# Recognition of an acylphosphatase surface by an antibody Fv

The target is an acylphosphatase from Gammaproteobacteria, a small enzyme that hydrolyzes acyl phosphates. The site spans two helices and adjoining strands, where charged side chains surround patches of hydrophobic surface.

Target sequence: MKKIQVKVNGKVQGVWFRQSTKQVAQELGIVGYAHNLPDSSVDVVAIGEEESIRQLIHFLEKGPELALVTGITISDYHGAGFTSFTTD

Starting Fv: VH: QVQLVQSGAEVKKPGASVKVSCKASGYTSTRYLMHWVRQAPGQGLEWMGNINFAIGLTNYAEKFKNRVTMTRDTSISTAYMELSRLRSDDTAVYYCARQDSSYGMAYWGQGTLVTVSS VL: DIVMTQSPLSLPVTPGEPASISCRSSQNLDDLKWLTYLEWYLQKPGQSPQLLIYKDSNRLSGVPDRFSGSGSGTDFTLKISRVEAEDVGVYYCFQSSITTNTFGQGTKVEIK

Predicted complex (target, then binder):
Amino acid sequence: MKKIQVKVNGKVQGVWFRQSTKQVAQELGIVGYAHNLPDSSVDVVAIGEEESIRQLIHFLEKGPELALVTGITISDYHGAGFTSFTTD
Amino acid sequence: QVQLVQSGAEVKKPGASVKVSCKASGYTSTRYLMHWVRQAPGQGLEWMGNINFAIGLTNYAEKFKNRVTMTRDTSISTAYMELSRLRSDDTAVYYCARQDSSYGMAYWGQGTLVTVSS
Amino acid sequence: DIVMTQSPLSLPVTPGEPASISCRSSQNLDDLKWLTYLEWYLQKPGQSPQLLIYKDSNRLSGVPDRFSGSGSGTDFTLKISRVEAEDVGVYYCFQSSITTNTFGQGTKVEIK
């Protein structure tokens, strides 16, 4: 299992980013969350099998059609686990 | 015991398109990558791209980005690779290869010969 | 994109002797961590390619233990401790990434 936190920068709020991320995560068997941050970025925490997490990262770099992702920052996640993937 | 069966050989003229299919049987998960790899006569292996079978996300080699389309139909466990604006140097055997995890491309189709000639 | 360069391109071998194939990447793969791996494939004459080594050094189940992968950074090696007649074919290294993937040019191993 791989546990990561990703900060997604760009035009990523109000463009269905969190909901699209949830749908992708559910298809990949990933648990965690996608939350809007006050600085207009999105915070993604993801726990799953390594290849599923690699594919989620690939999705996050691209984003859904209306998003413009300008960068992502990936770090290890050390917090509590999850039973599902949620959005705020 | 995953098996990949590809569509049959094709002969095409320059400028046409070809669509090769790859049907997976055995293990029924959709959580895998399907890669497409070609090999021109007497040449090495060349990665063309892949598609995530579960989510439909594609990743194309830069050389093919403007001419290749990879799709899949989850209801029949089949992946497709379409290459357009064919030219004679696209003559090759086209393989599908399945990667179920970070274990690499462990399952390969039998290959599909595409011949492009005038 | 990452370029993978193999050497030698042709490797005549005597059965029972060791063989070694080198693969060099244009970028340091350690900088990409778990996002990029090195794999080795064998294509025997008339066959589809087959995976030998994944994640730099792990043998796929069923691959004989005379095959070993090693290396890091830019330099990777496939070793065959004692070549057998069935080991003939073309060996490819493959860089596996979340973005783009690349084969080396191949090393043809033949019995001399």

Numbering is sequential along each chain. All structures and outcomes here come from computation, and nothing is measured in a laboratory.

At the start, heavy I55 and L57 lie against the target's helices, heavy N52 hydrogen-bonds to target Q55, and heavy Q99 and S102 bond to target E51. Light W34 nestles among residues including target I4, I53 and I57, while light Y37 and K55 hold target E50. Each trial applies several swaps to the incumbent, the best design so far, and is judged against it.

## Contacts around target E50, E51 and Q55

Trial 1 combines heavy A54E, L57W and N59H with light K55R, and predicted binding is far weaker. In the incumbent, heavy L57 and N59 rest against target H58, and light K55 pairs with target E50. The variant cannot be placed reliably, so crowding by tryptophan and repulsion between heavy E54 and target E27 are only possibilities.

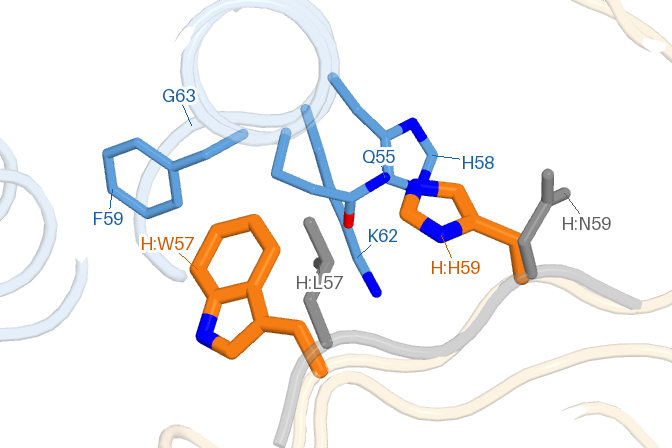
Heavy L57W and N59H are overlaid on the earlier pose near target Q55, H58, F59, K62 and G63, with old side chains gray, new ones orange and target residues blue. Dashes in these pictures mark polar contacts in a single prediction; only those that persist from model to model count as bonds in the text.

Trial 2, heavy L33I with light L35F and K55L, is strongly disfavored by the calculation. Before the swaps, heavy L33 meets target Q55 and the light L35 backbone bonds to target R54. No dependable pose emerges afterward, but leucine cannot preserve the salt bridge from light position 55 to target E50, a plausible cost.

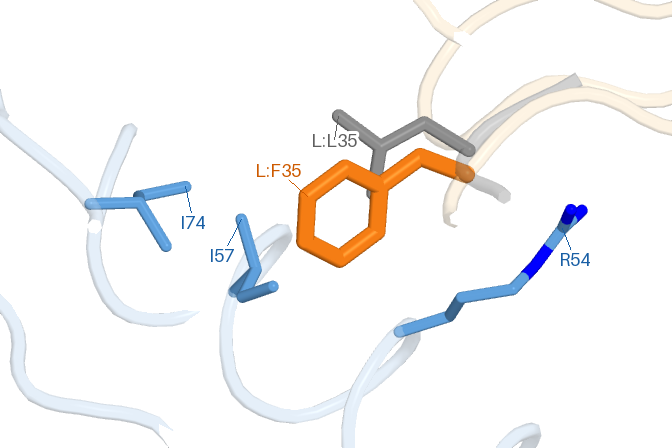
Light L35F is shown with target R54, I57 and I74.

With heavy S102R and light L35D and T36L, trial 3 is much less likely to bind, by the model. The small serine bonded to target E51 becomes a long arginine, and both light swaps fall beside target R54. The new charges look complementary, but with the pose unresolved, contacts cannot explain the result.

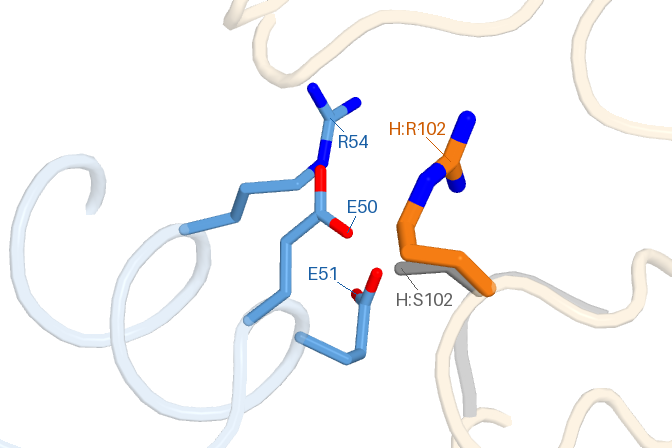
Heavy S102R is shown with target E50, E51 and R54.

Trial 4 pairs heavy L33A with heavy A54Y and is predicted to be highly deleterious. It shortens the leucine lying against target Q55 and puts a large ring where alanine grazes target E27. A gap or a clash could follow, although the variant's placement is too uncertain to tell. The starting design remains the incumbent.

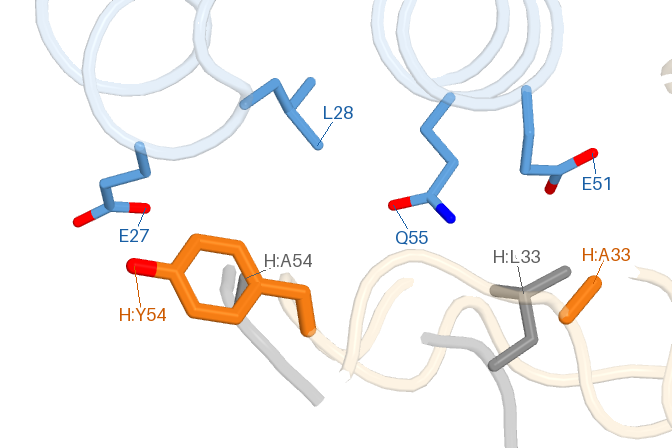
Heavy L33A and A54Y appear with target E27, L28, E51 and Q55.

## The helix from target Q55 to E61

In trial 5, heavy S101G with light K33M and T99R makes predicted binding stronger. In CDR-L3, threonine only skims target E61, whereas arginine reaches it to form a salt bridge, and the neighboring light I98 gains a backbone hydrogen bond to target H58. Heavy position 101 stays marginal to target E51, and light position 33 has no lasting contact. Arginine is thus the likeliest contributor, though it is not tested alone. All three swaps carry forward.

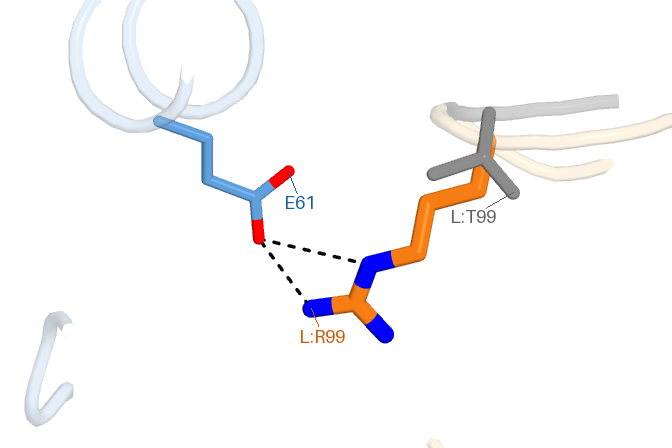
Light T99R is shown with target E61.

Trial 6 brings heavy N52Q and light L60A, and the calculation favors it. The longer amide in CDR-H2 trades a hydrogen bond to target Q55 for close packing, while light position 60 stays out of the interface. These contacts offer no clear reason for the gain. Both swaps join the incumbent.

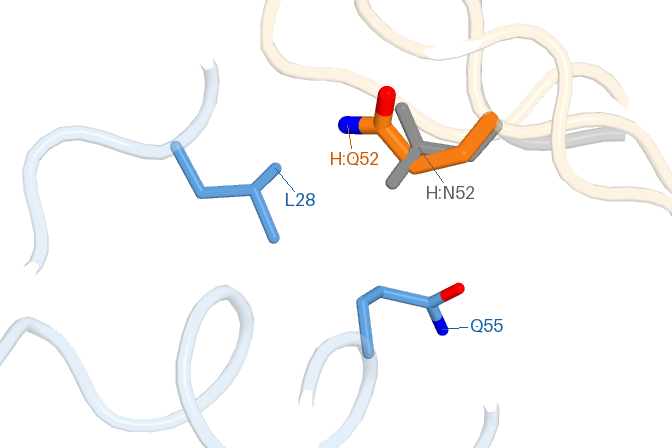
Heavy N52Q appears beside target L28 and Q55.

## CDR-L3 and CDR-L1

For trial 7, heavy N59F and G101E with light I98D, predicted binding is much weaker. Heavy F59 keeps the contact with target H58, but light D98 gives up isoleucine's fit against target R54 and I57 and sits near target E61. Heavy E101 likewise approaches target E49. Repulsion between acids probably adds to the lost packing.

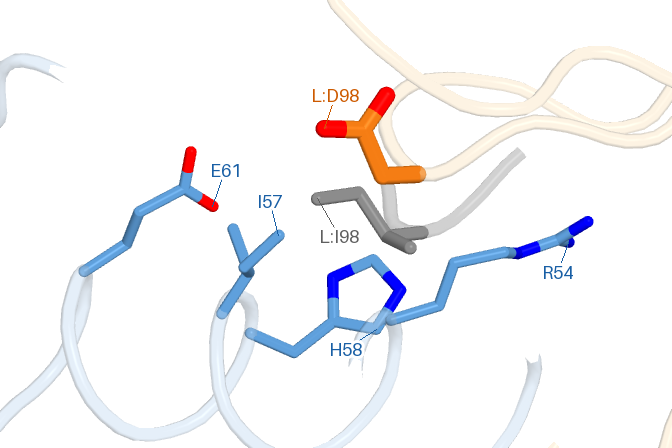
Light I98D is shown with target R54, I57, H58 and E61.

Trial 8, light D31L and I98V, is disfavored by the calculation. Valine, one carbon smaller, still reaches target R54 but loses I57, which may account for the decline. Light L31 finds no consistent partner in this pose.

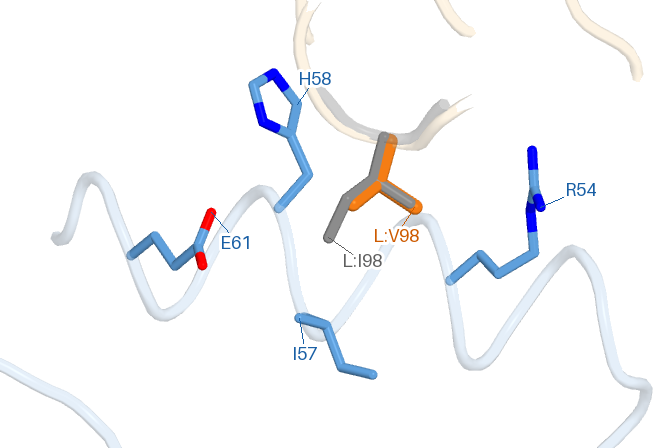
Light I98V appears among target R54, I57, H58 and E61.

Heavy Y103S and light I98V, in trial 9, are together predicted to be deleterious. Neither side chain at heavy position 103 holds the target, and valine again falls short of target I57. A new hydrogen bond from light S96 to target R54 apparently does not compensate.

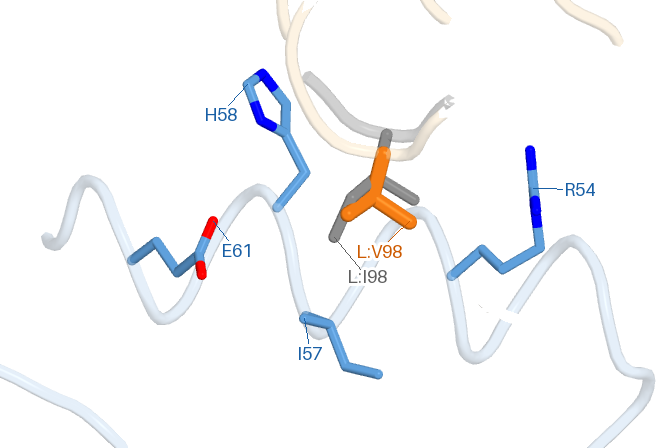
Target R54, I57, H58 and E61 are drawn around light I98V.

Trial 10 joins heavy Q52N to light D30E and I98V, giving a design less likely to bind, by the model. Asparagine recovers its bond to target Q55, and light position 30 remains unengaged. Light V98 loses steady contact altogether, and heavy T58 and N59 release target H58, suggesting a looser hold on this helix.

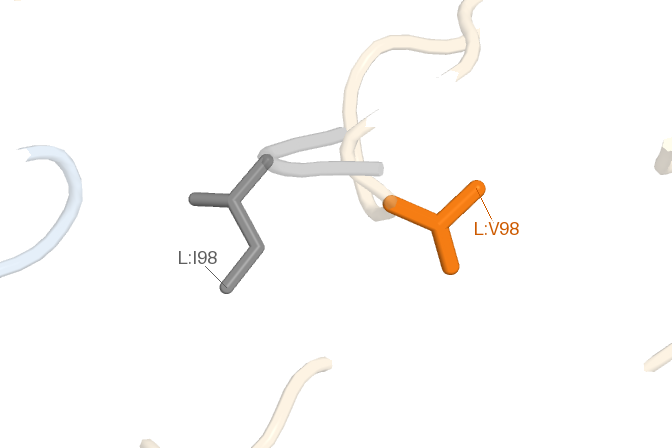
Light I98V is shown with the old binder overlaid on the new pose and no target residue near enough to draw.

Trial 11 combines heavy Q52N with light D31L, M33K and I98V, and predicted binding is stronger. The pose shifts. Light L31 now lies against target I74, a hydrophobic partner better suited to leucine than to aspartate, and light L32 joins it there. Heavy N52 bonds to target Q55, and heavy R31 leaves target E27 and L28 for a salt bridge with E49. Light V98 merely brushes target H58 and E61.

All four swaps carry forward, although three have appeared in disfavored variants and the other, light M33K, makes no lasting contact. The gain seems to belong to the combination and its new pose, which may make isoleucine at light position 98 dispensable.

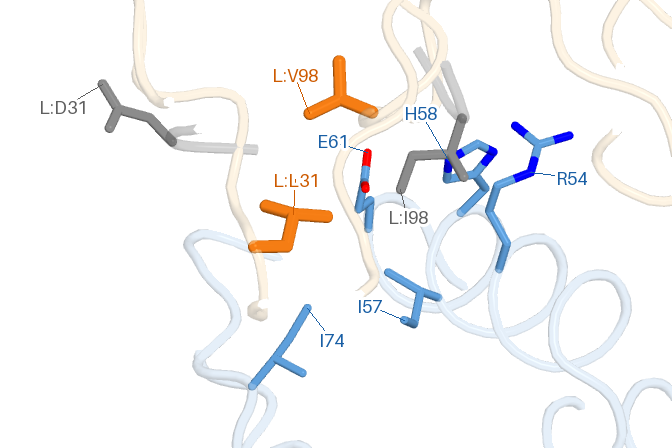
Light I98V and D31L are shown with target R54, I57, H58, E61 and I74.

## The tryptophan pocket and the adjoining helix

Trial 12 makes light W34F and R99S, and the calculation disfavors it heavily. In the incumbent, tryptophan sits among target K2, I4, E50 and I53 and hydrogen-bonds to D76. Phenylalanine keeps much of the packing but has no ring NH to donate. Serine cannot span target H58, E61 and K62 as arginine does. The pose moves and the contacts with target I74 disappear; either swap could be responsible.

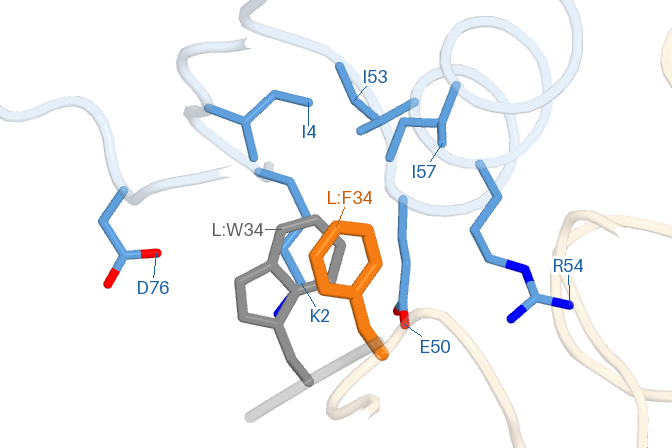
Light W34F appears with target K2, I4, E50, I53, R54, I57 and D76.

In trial 13, heavy L33I, I55K and S102T with light R99G leave predicted binding far weaker. Heavy I33 moves from target Q55 to E51, heavy K55 loses isoleucine's fit against target E27 and L28, and heavy T102 touches target E50 instead of bonding to E51. Light G99 offers only backbone bonds to target H58 and E61. The cost may be spread over several of these changes.

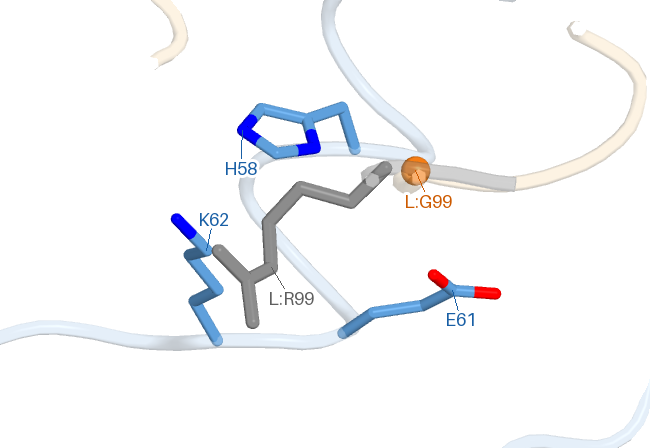
Light R99G is shown with target H58, E61 and K62.

Trial 14, light Y37F, K55R, S96D and V98I, is predicted to be strongly deleterious. Light R55 keeps the salt bridge to target E50, light D96 forms one with target R54, and light I98 regains target R54 and I57. However, light F37 lacks the hydroxyl that bonds to target E50, and the shifted pose breaks the links from heavy R31, heavy Q99 and light L31 to target E49, E51 and I74, respectively. These losses appear to outweigh the local gains.

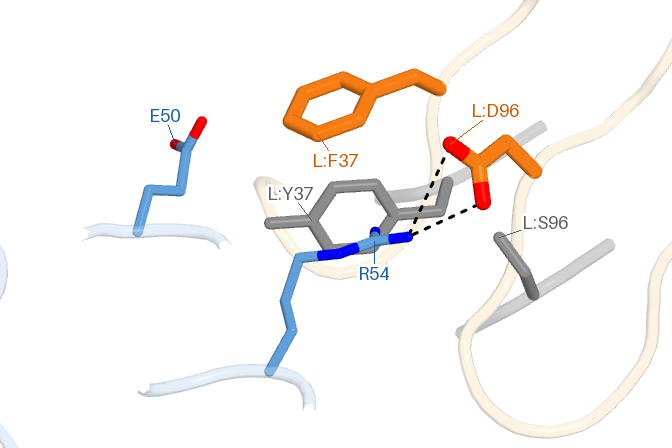
Light Y37F and S96D appear beside target E50 and R54.

With heavy N52S and G101A, trial 15 is less likely to bind, by the model. Serine seems too short to keep asparagine's hydrogen bond to target Q55 or to lie against it as glutamine does. Alanine, like glycine, only grazes target E51, though an effect on the shape of CDR-H3 cannot be excluded.

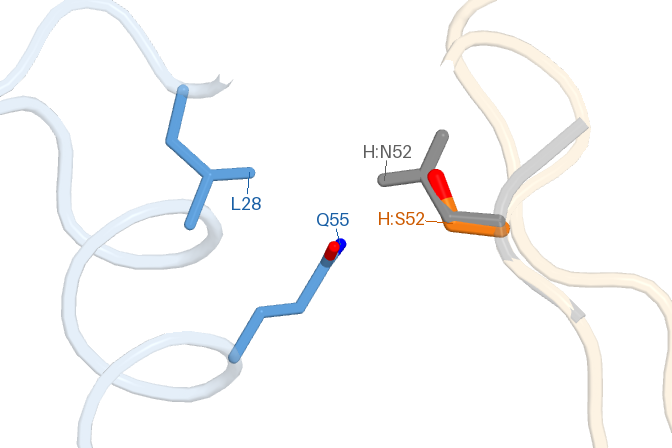
Heavy N52S is shown with target L28 and Q55.

## The whole interface

The best design is the incumbent from trial 11, with predicted binding far stronger than at the start and a confidently modelled interface. It retains heavy S101G and light D31L, L60A, I98V and T99R, while heavy N52 and light K33 are restored.

Final Fv: VH: QVQLVQSGAEVKKPGASVKVSCKASGYTSTRYLMHWVRQAPGQGLEWMGNINFAIGLTNYAEKFKNRVTMTRDTSISTAYMELSRLRSDDTAVYYCARQDGSYGMAYWGQGTLVTVSS VL: DIVMTQSPLSLPVTPGEPASISCRSSQNLDLLKWLTYLEWYLQKPGQSPQLLIYKDSNRASGVPDRFSGSGSGTDFTLKISRVEAEDVGVYYCFQSSVRTNTFGQGTKVEIK

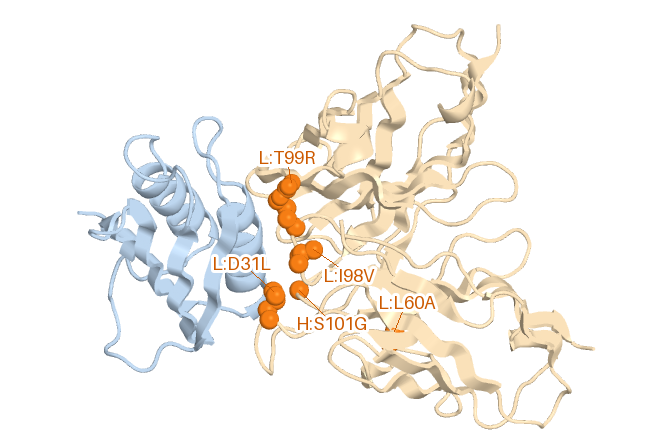
The final complex shows the target in pale blue and the binder in pale orange, with side chains that differ from the start as orange spheres.

On the light chain, the predictions favor a large aromatic hydrogen-bond donor, W34, near target I4, I53 and D76, flanked by leucines at 31 and 32 against target I74 and at 35 against target I57. They favor the hydroxyl of light Y37 and the positive charge of light K55 at target E50, and the long light R99 across target H58, E61 and K62. Light position 98 depends on the pose: isoleucine suits the earlier one, and valine serves in the final one.

On the heavy chain, they favor a cation at 31 for target E49, aliphatic side chains at 33 and 55 against target Q55 and L28, an amide at 52 beside target Q55, and the polar Q99 and S102 for target E51. They disfavor combinations that put acids near the target's glutamates, trim well-seated side chains or add bulk along the helices. An added salt bridge is no guarantee of stronger predicted binding when established contacts are lost alongside it.